# Recognition of an L,D-transpeptidase domain by a minibinder

The target was the L,D-transpeptidase catalytic domain protein from Prevotella lacticifex.

Target sequence: MKSVQQFAQKFGYNDDYYIICDFGCRSGLKRFYVYDLNDKERIMASYCMHGSGSGSTETRPQFSNKLGSNASSLGLYALTGIGSRSLRFSIRLQGLDRTNSNAHARGILIHSAGVVSRFNGENKYLPIDGRLSQGCFAIDYITLLRLMAMYKLHGRHKRILLWACYKS

Starting binder sequence: MDRLLRILNNLSPETIKILEGFAEKLRAGELTKEDFEEFISAIRSVDMSEEDKKILIEYMRELAEDN

Folding the sequences together gives this model.
């Protein structure tokens, strides 16, 4: 994305890779992806569960930055590290916009879920399960493994950006 | 380290299944020493160079030991 790349260059963020999560895409599409800016191609893609406070996987999501809403929040995030106290298999995030400024306080992470990992695109929507995200980006296990490796290689000095958007 | 990312980007279906099983236990906080030894044994049998197996096993060990 041209605007994300310009922001990254201006403010010292990683300008080799960035992540997009387009919640305008239905949940049964791979709406979470990593873009390689040098090769100008998508190098990773995953289904992504949105927050339970944003509504069912079959409806247009609602967004909120409020503590306790359990909703997804739009805006730019920076990847800040591997693992949290509550979930070691995760990537920590910091919100960079007013719309997601509570991300750290809310404990918003990139993590994984079995239901996302087992989904093969057979259905129009991800199945609803009782362990819905509380606003985190829940992706498949393999994409998270690849993304954590990418973070270790390229994200520790210039932080990788994630843009959560509603464009489709 | 770039080699690690290439390994992860070119996984066979068999290797993916092994990694998914490991990751599920890691996420659940249920990973035992026996589970990790079974993981190593399973990876030794996949169609991958010995150096790539070593790199992949070490990465997964680091994830299992991360606080």

All structures and binding effects described here were predicted by computation, and none was measured.

## Helix 2 and the target's loops

Round 1 changed the binder by L26K, R27D and D66E, a set predicted to be tolerated. In helix 2, Lys26 kept the leucine's contact with target Phe89 and also reached Leu87 and Arg88. Asp27 traded a hydrogen bond to the target's Ser112 backbone for bonds to the Ser112 and Tyr141 side chains, while Glu66 in helix 4 paired with target Lys152. The additional contacts brought no net benefit, and the starting design remained the baseline.

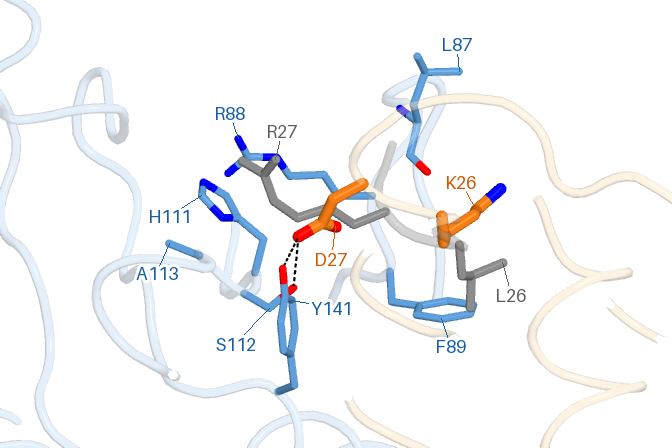
R27D and L26K are shown near target Phe89, Ser112 and Tyr141, with old side chains gray, new ones orange and target residues blue. These views use one predicted model apiece and draw its polar contacts as dashes; the text counts only contacts that most of the models share.

In round 2, D2S, E24K and R27Q were predicted to be advantageous and were carried forward. Gln27 retained the arginine's bond to the target's Ser112 backbone, added one to its hydroxyl and packed against it. An amide can both donate and accept hydrogen bonds, which may suit this loop, although its contribution was not isolated. Lys24 lay against target Tyr141 as the glutamate had, and binder residue 2 still only grazed the surface.

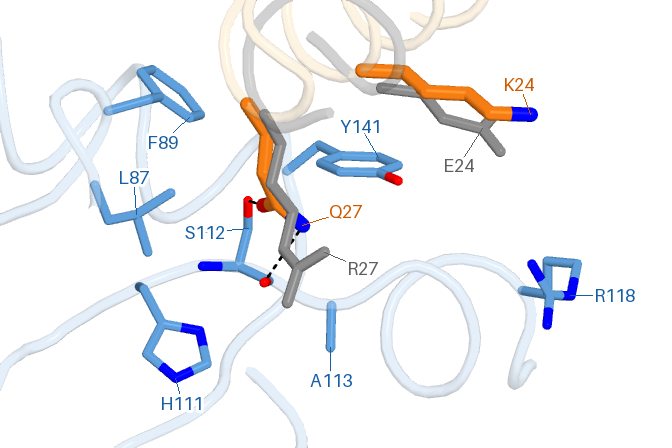
R27Q and E24K are shown with target Ser112 and Tyr141.

## The binder's helices along the target helix

Round 3 combined L11E, E20Q and L63A, which were predicted to be tolerated but were not kept. The leucines, in a loop and in helix 4, had made only marginal contact, so there was probably little to lose. Gln20 rested on target Ile142 just as the glutamate had.

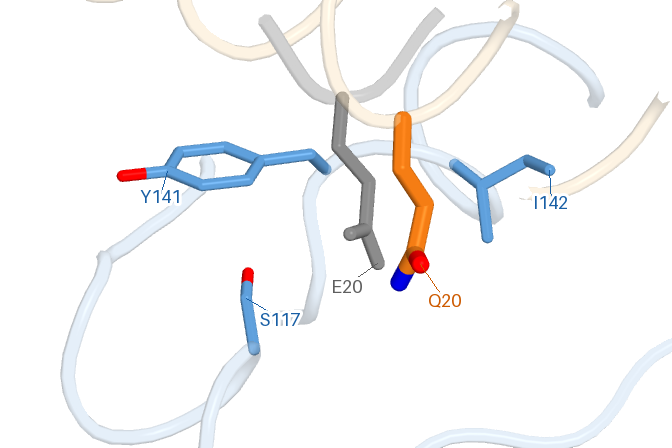
E20Q is shown beside target Tyr141 and Ile142.

The changes of round 4, N9L, L11V and D66E, were predicted to be advantageous and gave the next baseline. In helix 1, Asn9 had hydrogen-bonded to target Arg146, whereas Leu9 packed against Ile43, Met44 and Arg146. Covering this largely nonpolar patch was a plausible source of the gain, as were new contacts from binder Ser2 to target Leu153 and His154. Val11 stayed peripheral, and Glu66 kept the salt bridge to target Lys152 while losing a hydrogen bond to Arg88.

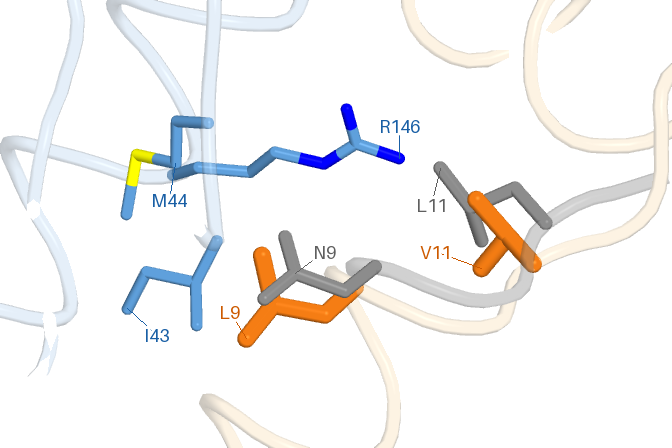
N9L and L11V appear with target Ile43, Met44 and Arg146.

L8M, E20S and E62L were predicted to be tolerated in round 5, leaving the baseline as it was. Met8 preserved the leucine's contacts with target Arg146 and added Leu145, and Ser20 still touched target Tyr141. Leu62 replaced a salt bridge to target Lys152 with packing, suggesting that this charge pair was dispensable, at least with binder Glu66 present.

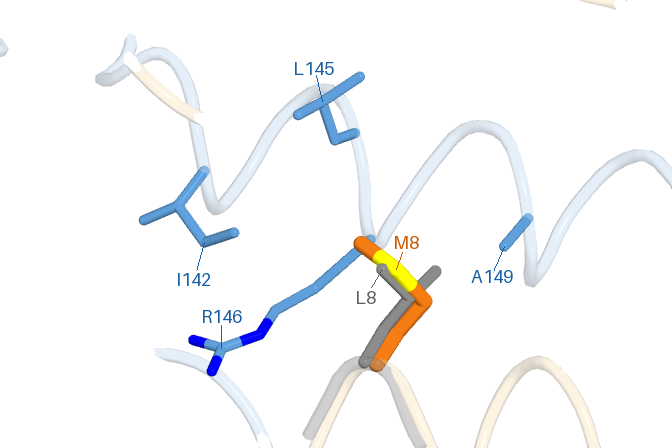
L8M is shown against target Leu145, Arg146 and Ala149.

Round 6 introduced S2H, E20F and Y59I, together predicted to be severely damaging. Tyr59 in helix 4 had hydrogen-bonded to the target backbone at Leu145 and Ala149 while lying against Ala149 and Lys152. Isoleucine, shorter and without a hydroxyl, kept only the Lys152 contact. His2 lost the serine's bonds to target His154, and the broader packing of Phe20 evidently did not compensate.

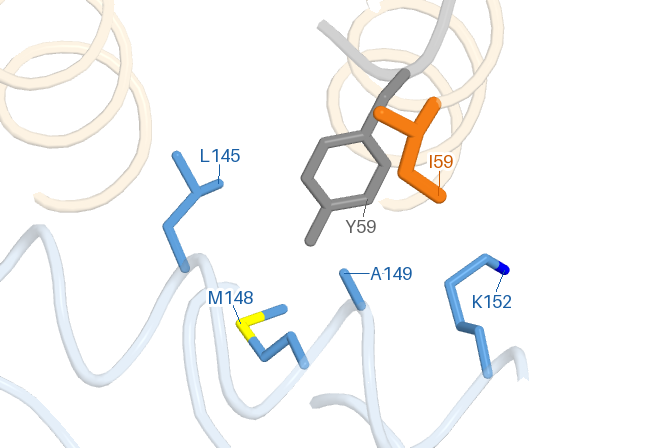
Y59I is shown with target Leu145, Ala149 and Lys152.

For S2P, L8S and Y59E in round 7, the predicted effect was also severely damaging. The binder adopted a different pose, in which Pro2 had no stable partner, Ser8 bonded to target Lys30, and Glu59 met target Ile82 and Lys152. Removing the leucine and tyrosine together may have left too little to hold the original arrangement.

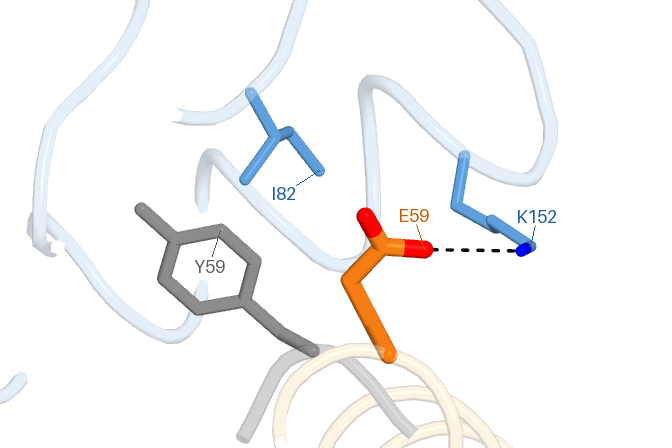
Y59E appears near target Ile82 and Lys152, with the old binder laid onto the new pose.

## The surface around target Phe89 and Tyr141

Round 8 tested I16D, A23L and Q27I, which were predicted to be damaging. Asp16 largely gave up the packing on target Ile142, a poor partner for a carboxylate. Ala23 had nestled against target Phe89, Tyr141 and Leu145, but the larger leucine missed Phe89. Ile27 touched both aromatic rings at the expense of the hydrogen bonds to target Ser112.

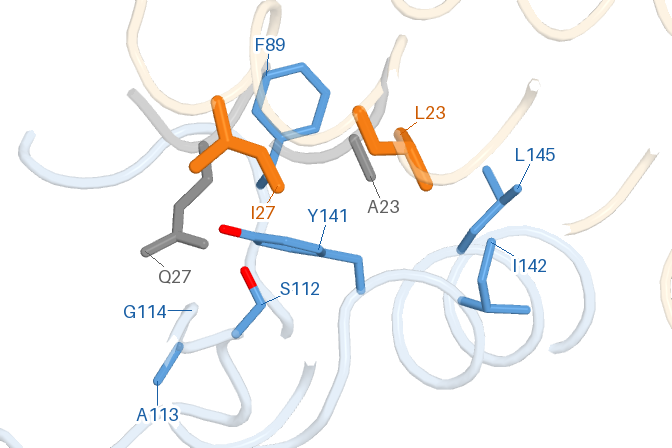
Q27I and A23L are shown among target Phe89, Ser112, Tyr141 and Leu145.

K24N, L26I and Q27N, in round 9, were likewise predicted to be damaging. Ile26 stayed on target Phe89, and Asn24 gained a hydrogen bond to target Tyr141. However, Asn27, one methylene shorter than glutamine, no longer bonded to target Ser112. Binder Leu19 and Ala23 also lost contacts with the target helix, so the cost may have involved the seating of helix 2 as a whole.

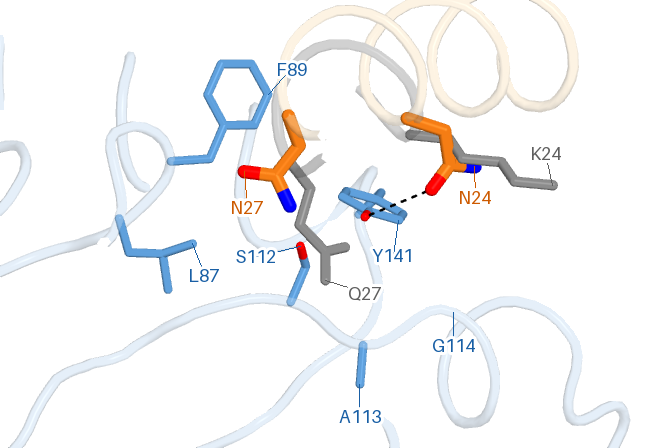
Q27N and K24N appear with target Phe89, Ser112 and Tyr141.

In round 10, A23L accompanied the reversions L9N and E66D, and the prediction was a damaging effect. This time Leu23 kept all the alanine's partners, and Asp66 still paired with target Lys152. The clearer losses lay elsewhere: Asn9 only brushed the patch at target Ile43 and Met44, and binder Ser2 let go of target Leu153 and His154.

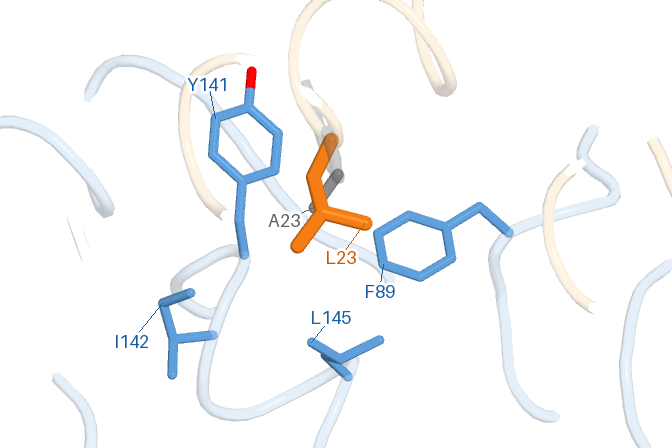
A23L is shown beside target Phe89, Tyr141 and Leu145.

## Helix 1 and its flanking loops

Round 11 brought M1F, L8R and L9F, predicted to be strongly damaging. The binder moved to another pose, where none of the new residues held a lasting contact. Arginine at position 8 would have faced the like charge of target Arg146, and Phe9 may have been too bulky for the leucine's place.

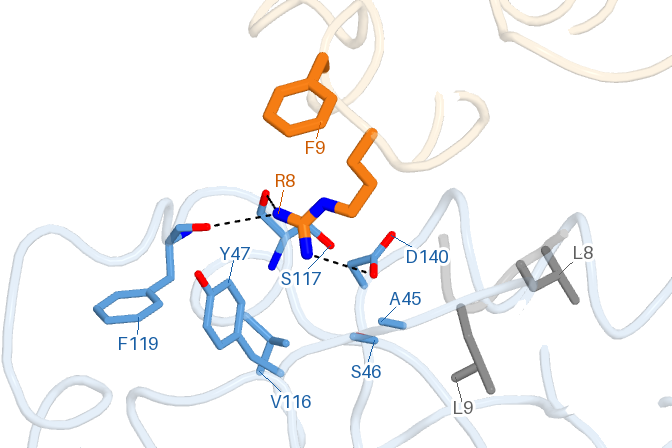
L8R and L9F are shown with target Tyr47, Phe119 and Asp140, the old binder overlaid on the new pose.

L5I, L9G and E20K followed in round 12 and were predicted to be severely damaging. Ile5 and Lys20 both broadened their contacts, but Gly9 abandoned target Ile43 and Met44, and binder Ser2 again lost its bonds to target His154. Glycine offers no side chain for packing and tends to destabilize helices, either of which could have contributed.

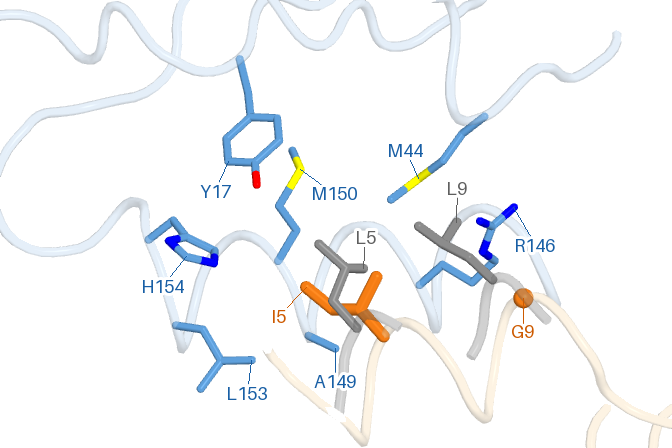
L5I and L9G appear near target Met44, Arg146, Met150 and Leu153.

## The contact face of helix 2 and the binder's C-terminal region

The round 13 set, V11G, E20I and K24V, was predicted to be damaging. Ile20 and Val24 maintained packing on target Tyr141, and Gly11 gave up only a glancing contact, so the local contacts explained little. Farther away, binder Ala23 lost target Leu145, and binder Asn67 lost its bond to the target's Phe89 backbone.

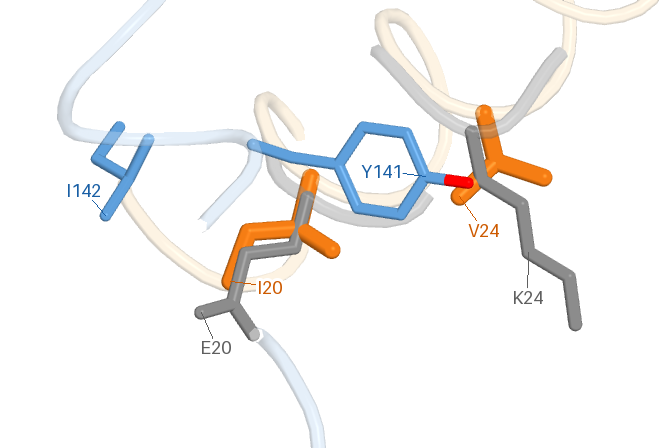
E20I and K24V are shown with target Tyr141 and Ile142.

A strongly damaging effect was predicted in round 14, in which the changes were L9K, A23I and E62Q.

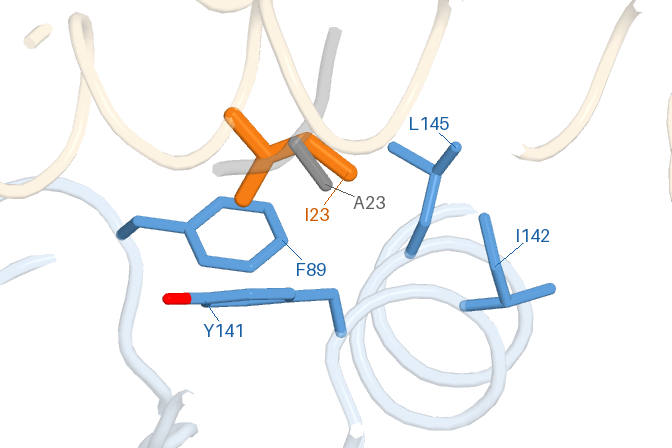
A23I is shown among target Phe89, Tyr141 and Leu145.

With E20Q, A23R and E62D, round 15 was predicted to be severely damaging as well. Gln20 stayed on target Tyr141, but the long, charged Arg23 left target Leu145 and bonded to Ser112, which binder Gln27 released. Asp62 no longer reached target Lys152. Every enlargement of Ala23 had now occurred in a damaging set, suggesting limited room there, although none was tested alone.

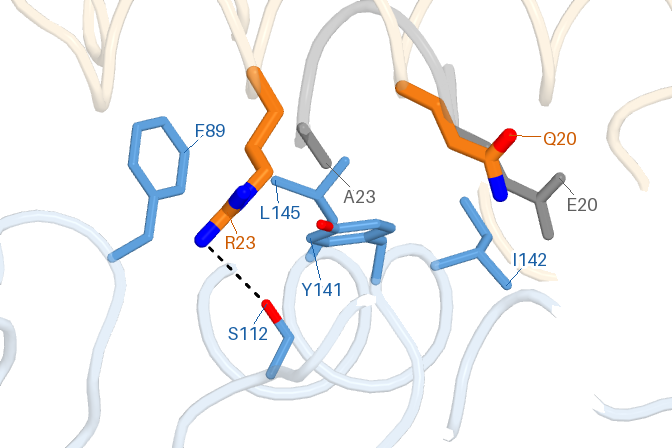
A23R and E20Q appear with target Phe89, Ser112 and Tyr141.

Round 16 joined L8N, K24L and Q27F, a combination predicted to be strongly damaging. No reliable pose emerged, so contacts could not explain the result. As in rounds 7 and 11, a polar replacement for binder Leu8 coincided with loss of the original arrangement.

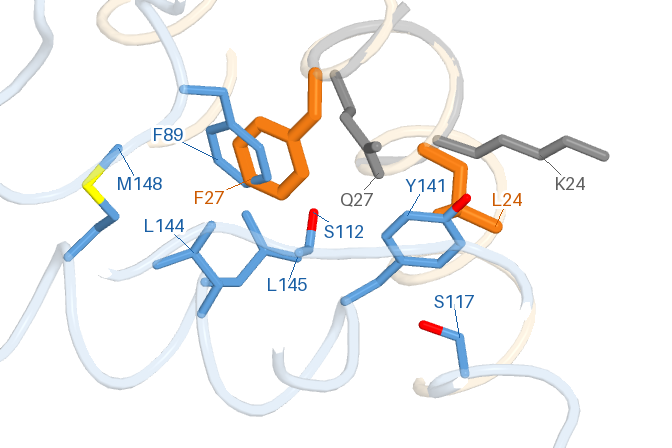
Q27F and K24L are shown near target Phe89, Ser112 and Tyr141, with the variant laid onto the earlier design's pose.

In round 17, K24F, Q27T and N67H were predicted to be tolerated, without displacing the baseline. Phe24 remained on target Tyr141, and the terminal His67 packed against target Arg88 and Phe89, bonding to the backbone of the former instead of the latter. Thr27 made only faint contacts, indicating that the glutamine's bonds to target Ser112 were not essential in this combination.

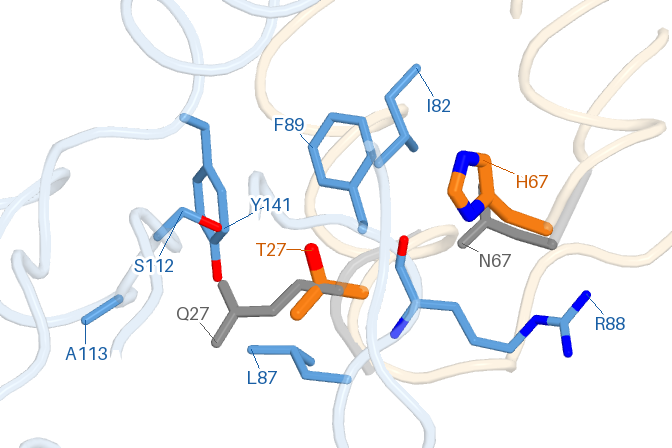
Q27T and N67H appear beside target Arg88, Phe89 and Ser112.

## The interface as a whole

The best design was that of round 4, carrying D2S, N9L, L11V, E24K, R27Q and D66E. Together these changes were predicted to be strongly advantageous relative to the start.

Final binder sequence: MSRLLRILLNVSPETIKILEGFAKKLQAGELTKEDFEEFISAIRSVDMSEEDKKILIEYMRELAEEN

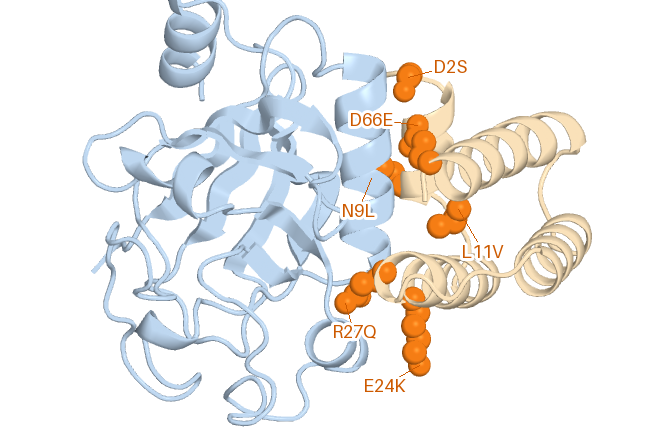
The final complex is shown with the target pale blue, the binder pale orange and the side chains that differ from the start as orange spheres.

Because changes always came in groups, preferences at single positions remained inferences. The predictions favored a nonpolar face on helix 1, with leucine or methionine at position 8 against target Arg146 and leucine at 9 over target Ile43 and Met44. They also favored a small alanine at 23 against target Phe89, Tyr141 and Leu145, and a tyrosine at 59 able both to pack and to bond to the target helix backbone. Binder Ile16 and Leu19 covered target Ile142.

Around this core, the favored design placed Ser2 at target His154, Gln27 at target Ser112, and Glu62 and Glu66 at target Lys152, though binder positions 20, 24, 27 and 62 accepted some substitutions. The predictions argued against polar residues at 8, replacing Leu9 or Tyr59, and adding bulk at 23, even when new contacts appeared elsewhere.